Redesigning a minibinder against GTP-dependent dephospho-CoA kinase

The target, a bacterial GTP-dependent dephospho-CoA kinase: MRKGEIDREGRLTLPDNLRPQLQQPMGLVLHGDMIEKSIEKNKQNFLITVGDVATKTLLDNGITPTLAIIDNKVERKPYTGLKKYRAQLAKSKKVTSGPGYISREAMQALKVRPFKGVIEVNGEEDLLALPAIAYAPLGSVVYYGQPPIAAWACGPILEGLVEIAVTDESKKNAQELLEQFL

The starting design, a 69-residue helical minibinder: SSRTEFRIVNMVYEFFQHSGIHDPETIRDIRRILRRLLERLDRRAENGNATSKDRFIKAIVERALALLQ

The site centers on a target strand running from Gly27 to Val29, with Leu28 in the middle. Beside it lies a loop from Trp152 to Leu158, and around it are polar residues such as Ser38, Glu163 and Glu176. The binder's first helix lies along the strand and loop, while its third reaches from Leu28 out to the polar rim.

Every structure and binding effect here is computed, not measured. In each round, a script makes one or two swaps in the binder, and the variant is compared with the reference, the best design so far.

Round 1 makes Q17Y and L67Y, and the score is about level with the reference. On the first helix, Tyr17 lies against the target's His31 and Leu158 as Gln17 did, but loses the hydrogen bond to the Leu158 backbone. At the end of the third helix, Tyr67 reaches further than leucine and hydrogen bonds to the target's Ser38 and Glu163. A gain and a loss may be cancelling, and neither swap is kept.

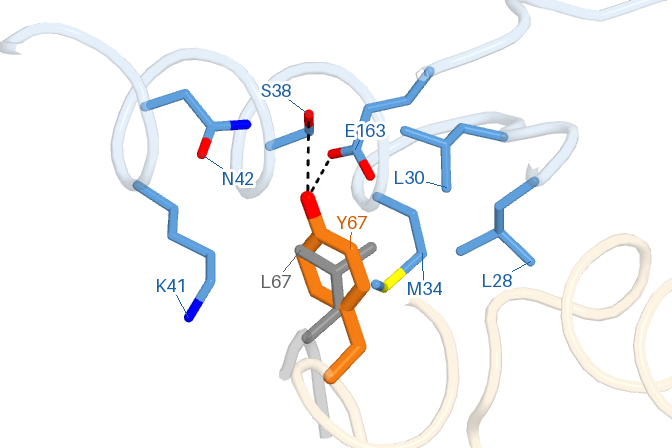
L67Y near the target's Leu28, Met34, Ser38 and Glu163, with the old side chain gray, the new one orange and target residues blue. Dashes in these pictures mark polar contacts in a single prediction; a bond that most other predictions lack is treated as absent in the text.

Round 2 tries H22K, which is far inferior by the score. His22, in the loop after the first helix, only grazes the target's Asp33 and Met34, yet with lysine the complex is no longer predicted reliably. So faint a contact does not explain the drop.

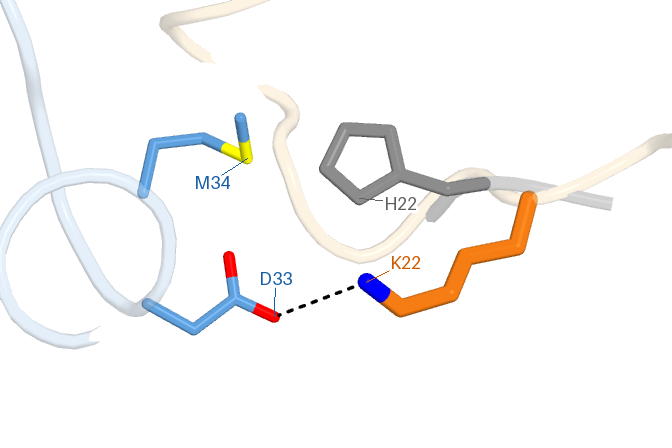
H22K beside the target's Asp33 and Met34.

In round 3 the swap is F16M, and the score is much inferior. Phe16, on the first helix, rests on a hydrophobic patch formed by the target's Leu28, Leu30 and Met34. Methionine is also greasy, but it yields no trustworthy binding mode, suggesting that the patch needs a flat, rigid ring.

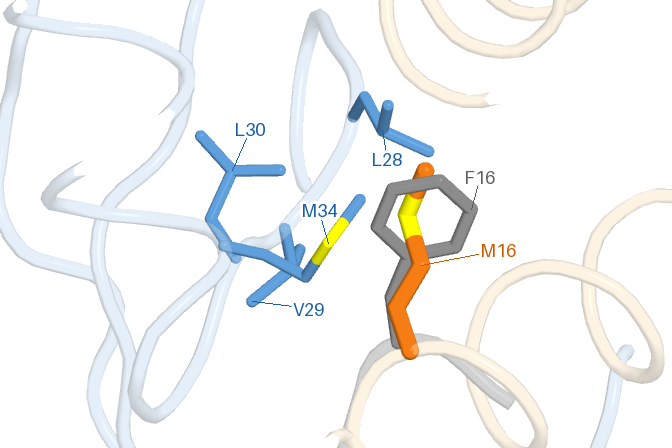
F16M at the target's Leu28, Leu30 and Met34.

Round 4 pairs N10Q with I60A and comes out far inferior. Asn10, on the first helix, hydrogen bonds to the backbone of the target's Cys154, and Ile60, on the third, covers Gly27 and Leu28. The variant's placement is uncertain. Glutamine may be too long for that bond, or alanine too small to cover the strand.

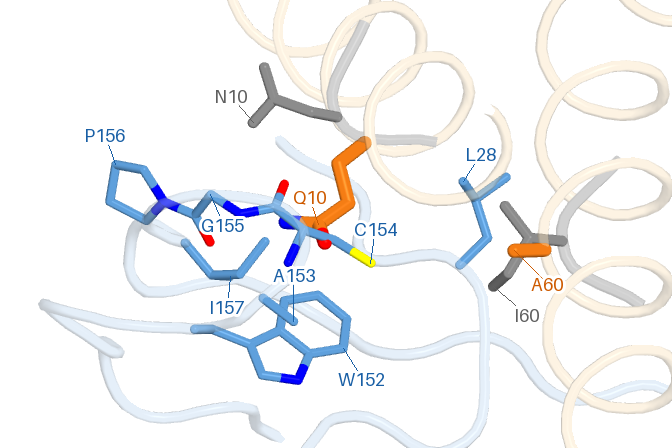
N10Q and I60A, laid onto the earlier pose, with the target's Leu28 and Trp152 to Ile157.

Round 5 brings F56I and A66D, both on the third helix, and the result is inferior by the score. Phe56 sits against the target's Met26 and Trp152, while Ala66 just brushes Lys41. The variant has no dependable pose. Losing the aromatic ring is a plausible cause, though the new charge could also matter.

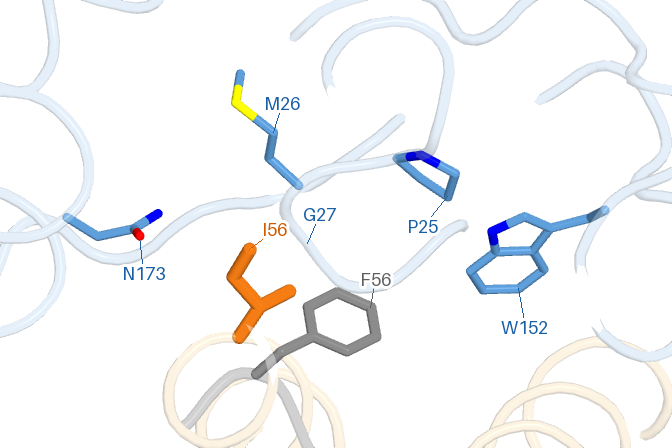
F56I near the target's Met26 and Trp152.

Round 6 combines R63N with L67Y and scores about the same as the reference. Arg63, on the third helix, lies across the target's Leu28 and Ala165 and forms a salt bridge with Glu163. The shorter, neutral asparagine gives up Ala165 and trades the bridge for a hydrogen bond, and the binder's Ile60 slips off Leu28. Tyr67 repeats its earlier bonds, perhaps offsetting these losses. The reference stays.

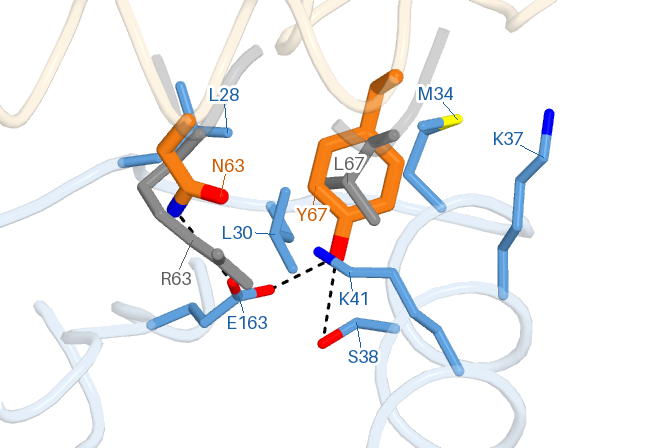
L67Y and R63N, with the target's Leu28, Ser38, Lys41 and Glu163.

Round 7 introduces N10S and S19D, and the pair is superior by the score. Ser10 keeps the hydrogen bond to the target's Cys154 backbone with a smaller side chain. In the loop after the first helix, Ser19 made only glancing contact, whereas Asp19 meets the target's Gly32 and hydrogen bonds to the Asp33 backbone. That bond may outweigh having two acids close together, but the credit cannot be split between the swaps. Both enter the reference.

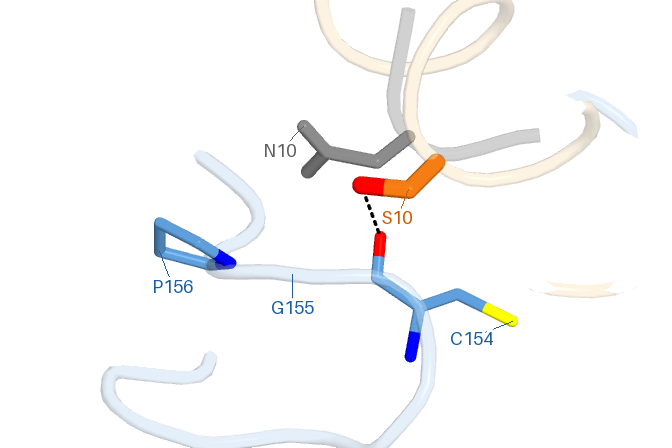
N10S next to the target's Cys154, Gly155 and Pro156.

With Y13W, round 8 gives a far inferior score. Tyr13, in the middle of the first helix, hydrogen bonds to the target's Gly27 backbone and nestles among Leu28, Val29, Trp152, Cys154 and Ile157. Tryptophan moves toward Leu30 and Met34 and bonds to the Val29 backbone instead. The whole binder shifts, and its Ser10 loses the bond to Cys154. The larger ring apparently does not fit where tyrosine does.

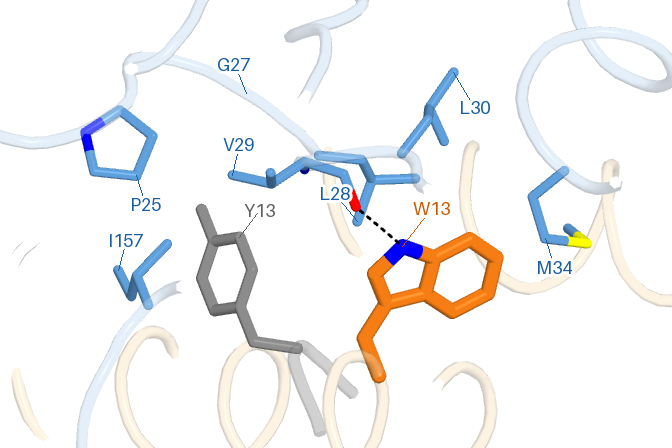
Y13W among the target's Gly27, Leu28, Val29, Met34 and Ile157.

Round 9 tests D19H, and it is inferior by a wide margin. Histidine hardly reaches the target's Asp33, losing both the backbone bond and the Gly32 contact. Removing the like charge brings no net benefit, so a compact hydrogen-bonding side chain seems to matter more here.

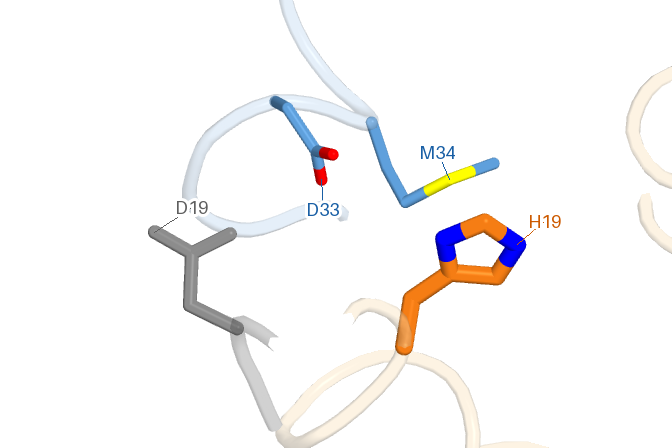
D19H by the target's Asp33 and Met34, with the old binder laid onto the new pose.

Round 10 makes Q17P and F56L, for a much inferior score. In this reference, Gln17 hydrogen bonds to the backbone of the target's Pro156 and Leu158. Proline can make neither bond, touches only His31 and tends to disrupt helices. Leu56 holds on to the target's Met26 but lets go of Trp152. Either change could be costly.

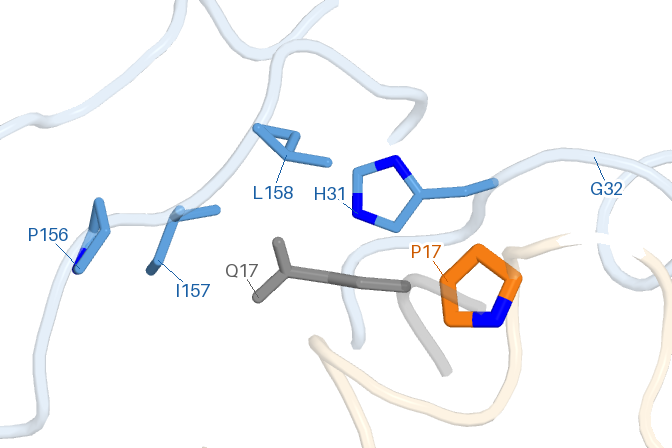
Q17P with the target's His31, Pro156, Ile157 and Leu158.

Round 11 makes Q17L alone, and the variant is far inferior. No convincing complex emerges. Leucine is close to glutamine in size and suits a helix, which points to the missing amide and its bonds to the target's backbone. Tyrosine was tolerated here alongside L67Y, so those bonds may not be the only way to fill the spot.

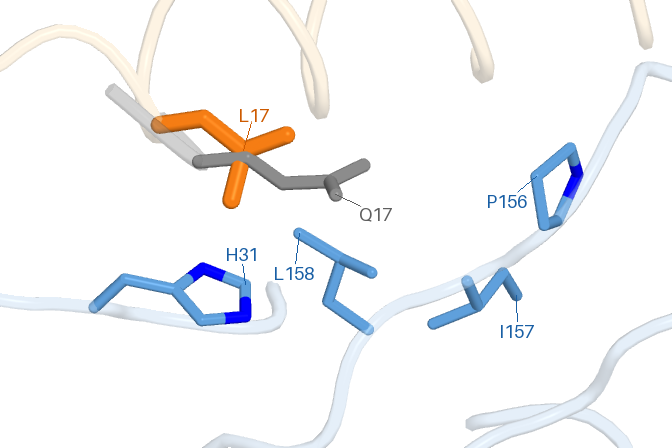
Q17L facing the target's His31, Pro156, Ile157 and Leu158.

In round 12, D19A and I60A together score as far inferior. Alanine can neither make Asp19's side-chain bond to the target's Asp33 backbone nor match Ile60's coverage of Gly27 and Leu28, and the pose becomes unreliable. I60A has now appeared in two large drops, though never by itself.

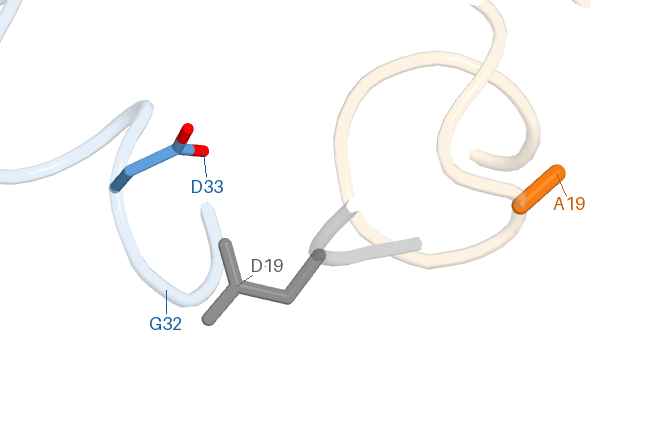
D19A, laid onto the earlier pose, near the target's Gly32 and Asp33.

Round 13 tries F16Q with R63K, and the score is much inferior. Glutamine brings a polar group to the hydrophobic patch under Phe16. Lysine keeps the charge of Arg63 but lacks the broad tip that can engage the target's Asn42 and Glu163 together. The prediction finds no firm arrangement, and earlier rounds make position 16 the likelier cause.

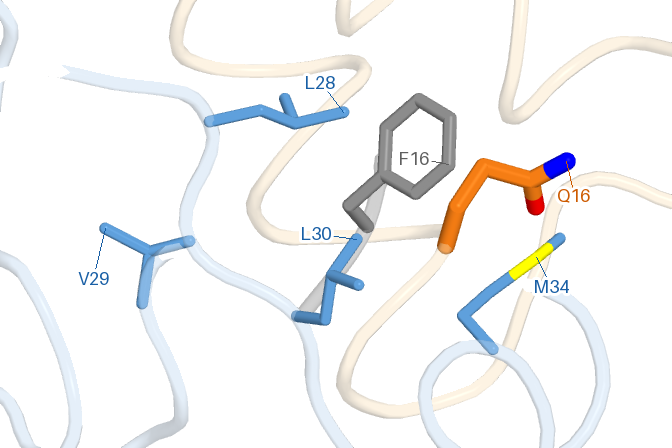
F16Q, laid onto the earlier pose, over the target's Leu28, Leu30 and Met34.

Round 14 makes L67Y on its own, and it is superior by the score. Leu67 touches the target's Leu30, Lys37 and Ser38. Tyrosine lays its ring against Leu28, Met34 and Lys41, while its hydroxyl bonds to Ser38 and Glu163, a mix that suits the border between greasy and polar surface. Its partner swaps may have masked this benefit in rounds 1 and 6, although the background has also changed. Tyr67 joins the reference.

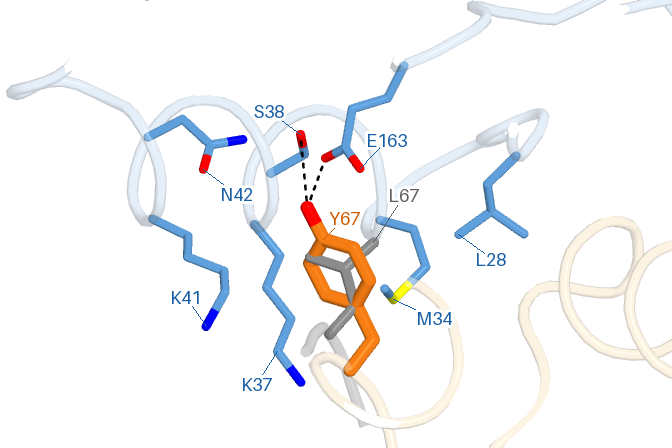
L67Y among the target's Leu28, Met34, Ser38, Lys41 and Glu163.

Round 15 pairs H22K with A59L, and the score is superior. Ala59, on the third helix, has no stable contact, while the longer leucine reaches the target's Ser170. Nearby, the binder's Ser52, Lys58 and Arg63 pick up the target's Asn173, Glu169 and Asn42, respectively. Position 22 stays clear of the target with either residue, so Leu59 is the more likely source of the gain, though it is not tested alone. Why Lys22 is tolerated now is unclear. Both swaps are carried forward.

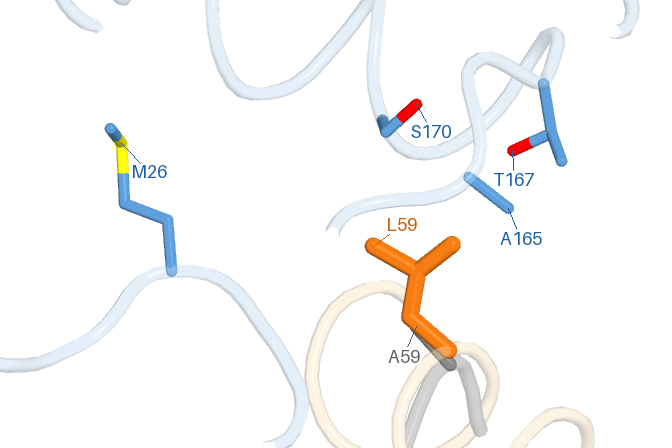
A59L near the target's Met26, Ala165, Thr167 and Ser170.

Round 16 applies F16M to this reference, and the variant is far inferior. Phe16 here covers the target's Leu28 and Met34, and methionine again leaves the binder without a credible pose. The gains elsewhere do not appear to make up for the ring.

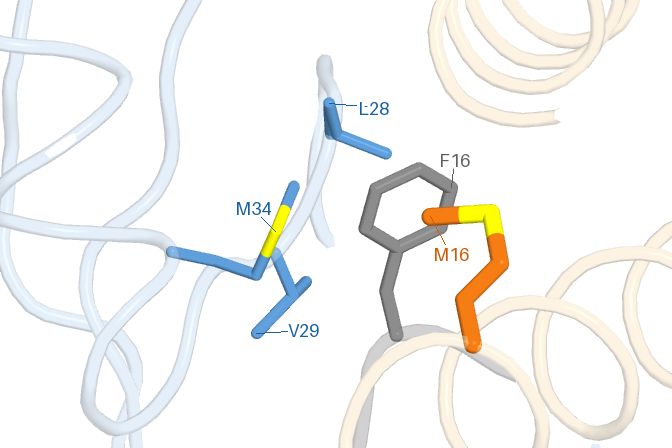
F16M beside the target's Leu28, Val29 and Met34.

Round 17 combines Y13L with F56I and is much inferior by the score. Leu13 keeps most of tyrosine's hydrophobic neighbors but loses the target's Cys154 and, lacking a hydroxyl, the bond to Gly27. Ile56 loses Trp152, and the binder's Phe6, Val9 and Ser10 all lose contacts with Cys154. The pair seems to loosen the hold on that loop, though their shares cannot be separated.

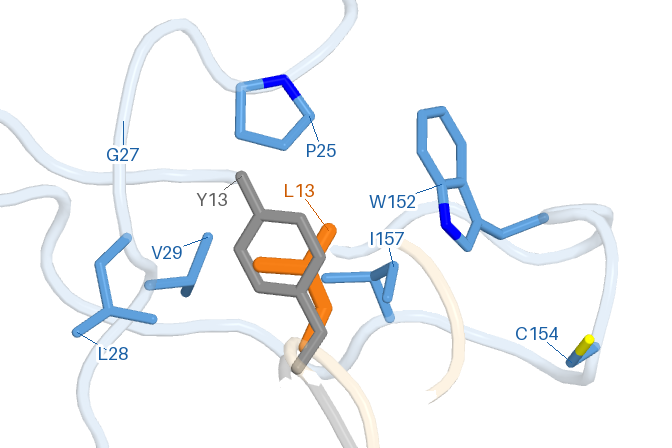
Y13L among the target's Gly27, Leu28, Val29, Trp152, Cys154 and Ile157.

The best design overall is the reference from round 15, carrying N10S, S19D, H22K, A59L and L67Y. It is far superior to the start by the score, and its interface is predicted with confidence.

Its sequence: SSRTEFRIVSMVYEFFQHDGIKDPETIRDIRRILRRLLERLDRRAENGNATSKDRFIKLIVERALAYLQ

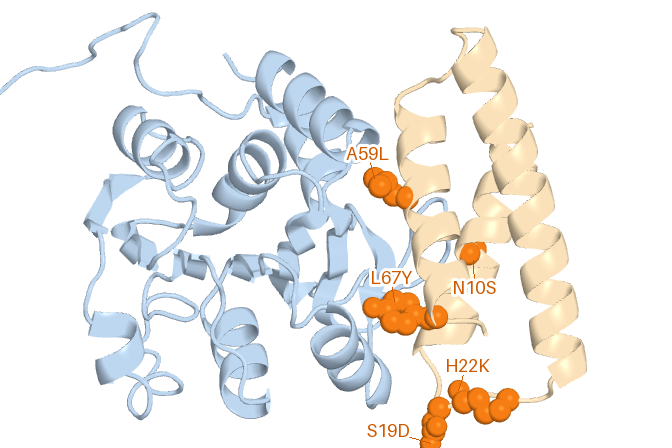
The whole final complex, with the target pale blue, the binder pale orange and side chains that differ from the start as orange spheres.

The predictions favor a binder that surrounds the target's Leu28 with well-fitted rings and hydrogen bonds to the exposed backbone nearby. On the first helix, that means tyrosine at 13 for Gly27, phenylalanine at 16 for Leu28 and Met34, and glutamine at 17 for Pro156 and Leu158. Small polar residues suit position 10, by Cys154, and position 19, by Asp33, although Asp19's backbone bond is not seen in the final model.

On the third helix, the clearest preference is for tyrosine at 67, bridging the target's Ser38 and Glu163. Paired swaps give more tentative support to phenylalanine at 56 against Met26 and Trp152, leucine at 59, isoleucine at 60 and arginine at 63. The predictions argue against enlarging Tyr13, trading the interface rings for aliphatic side chains, putting leucine or proline at 17, or placing histidine at 19.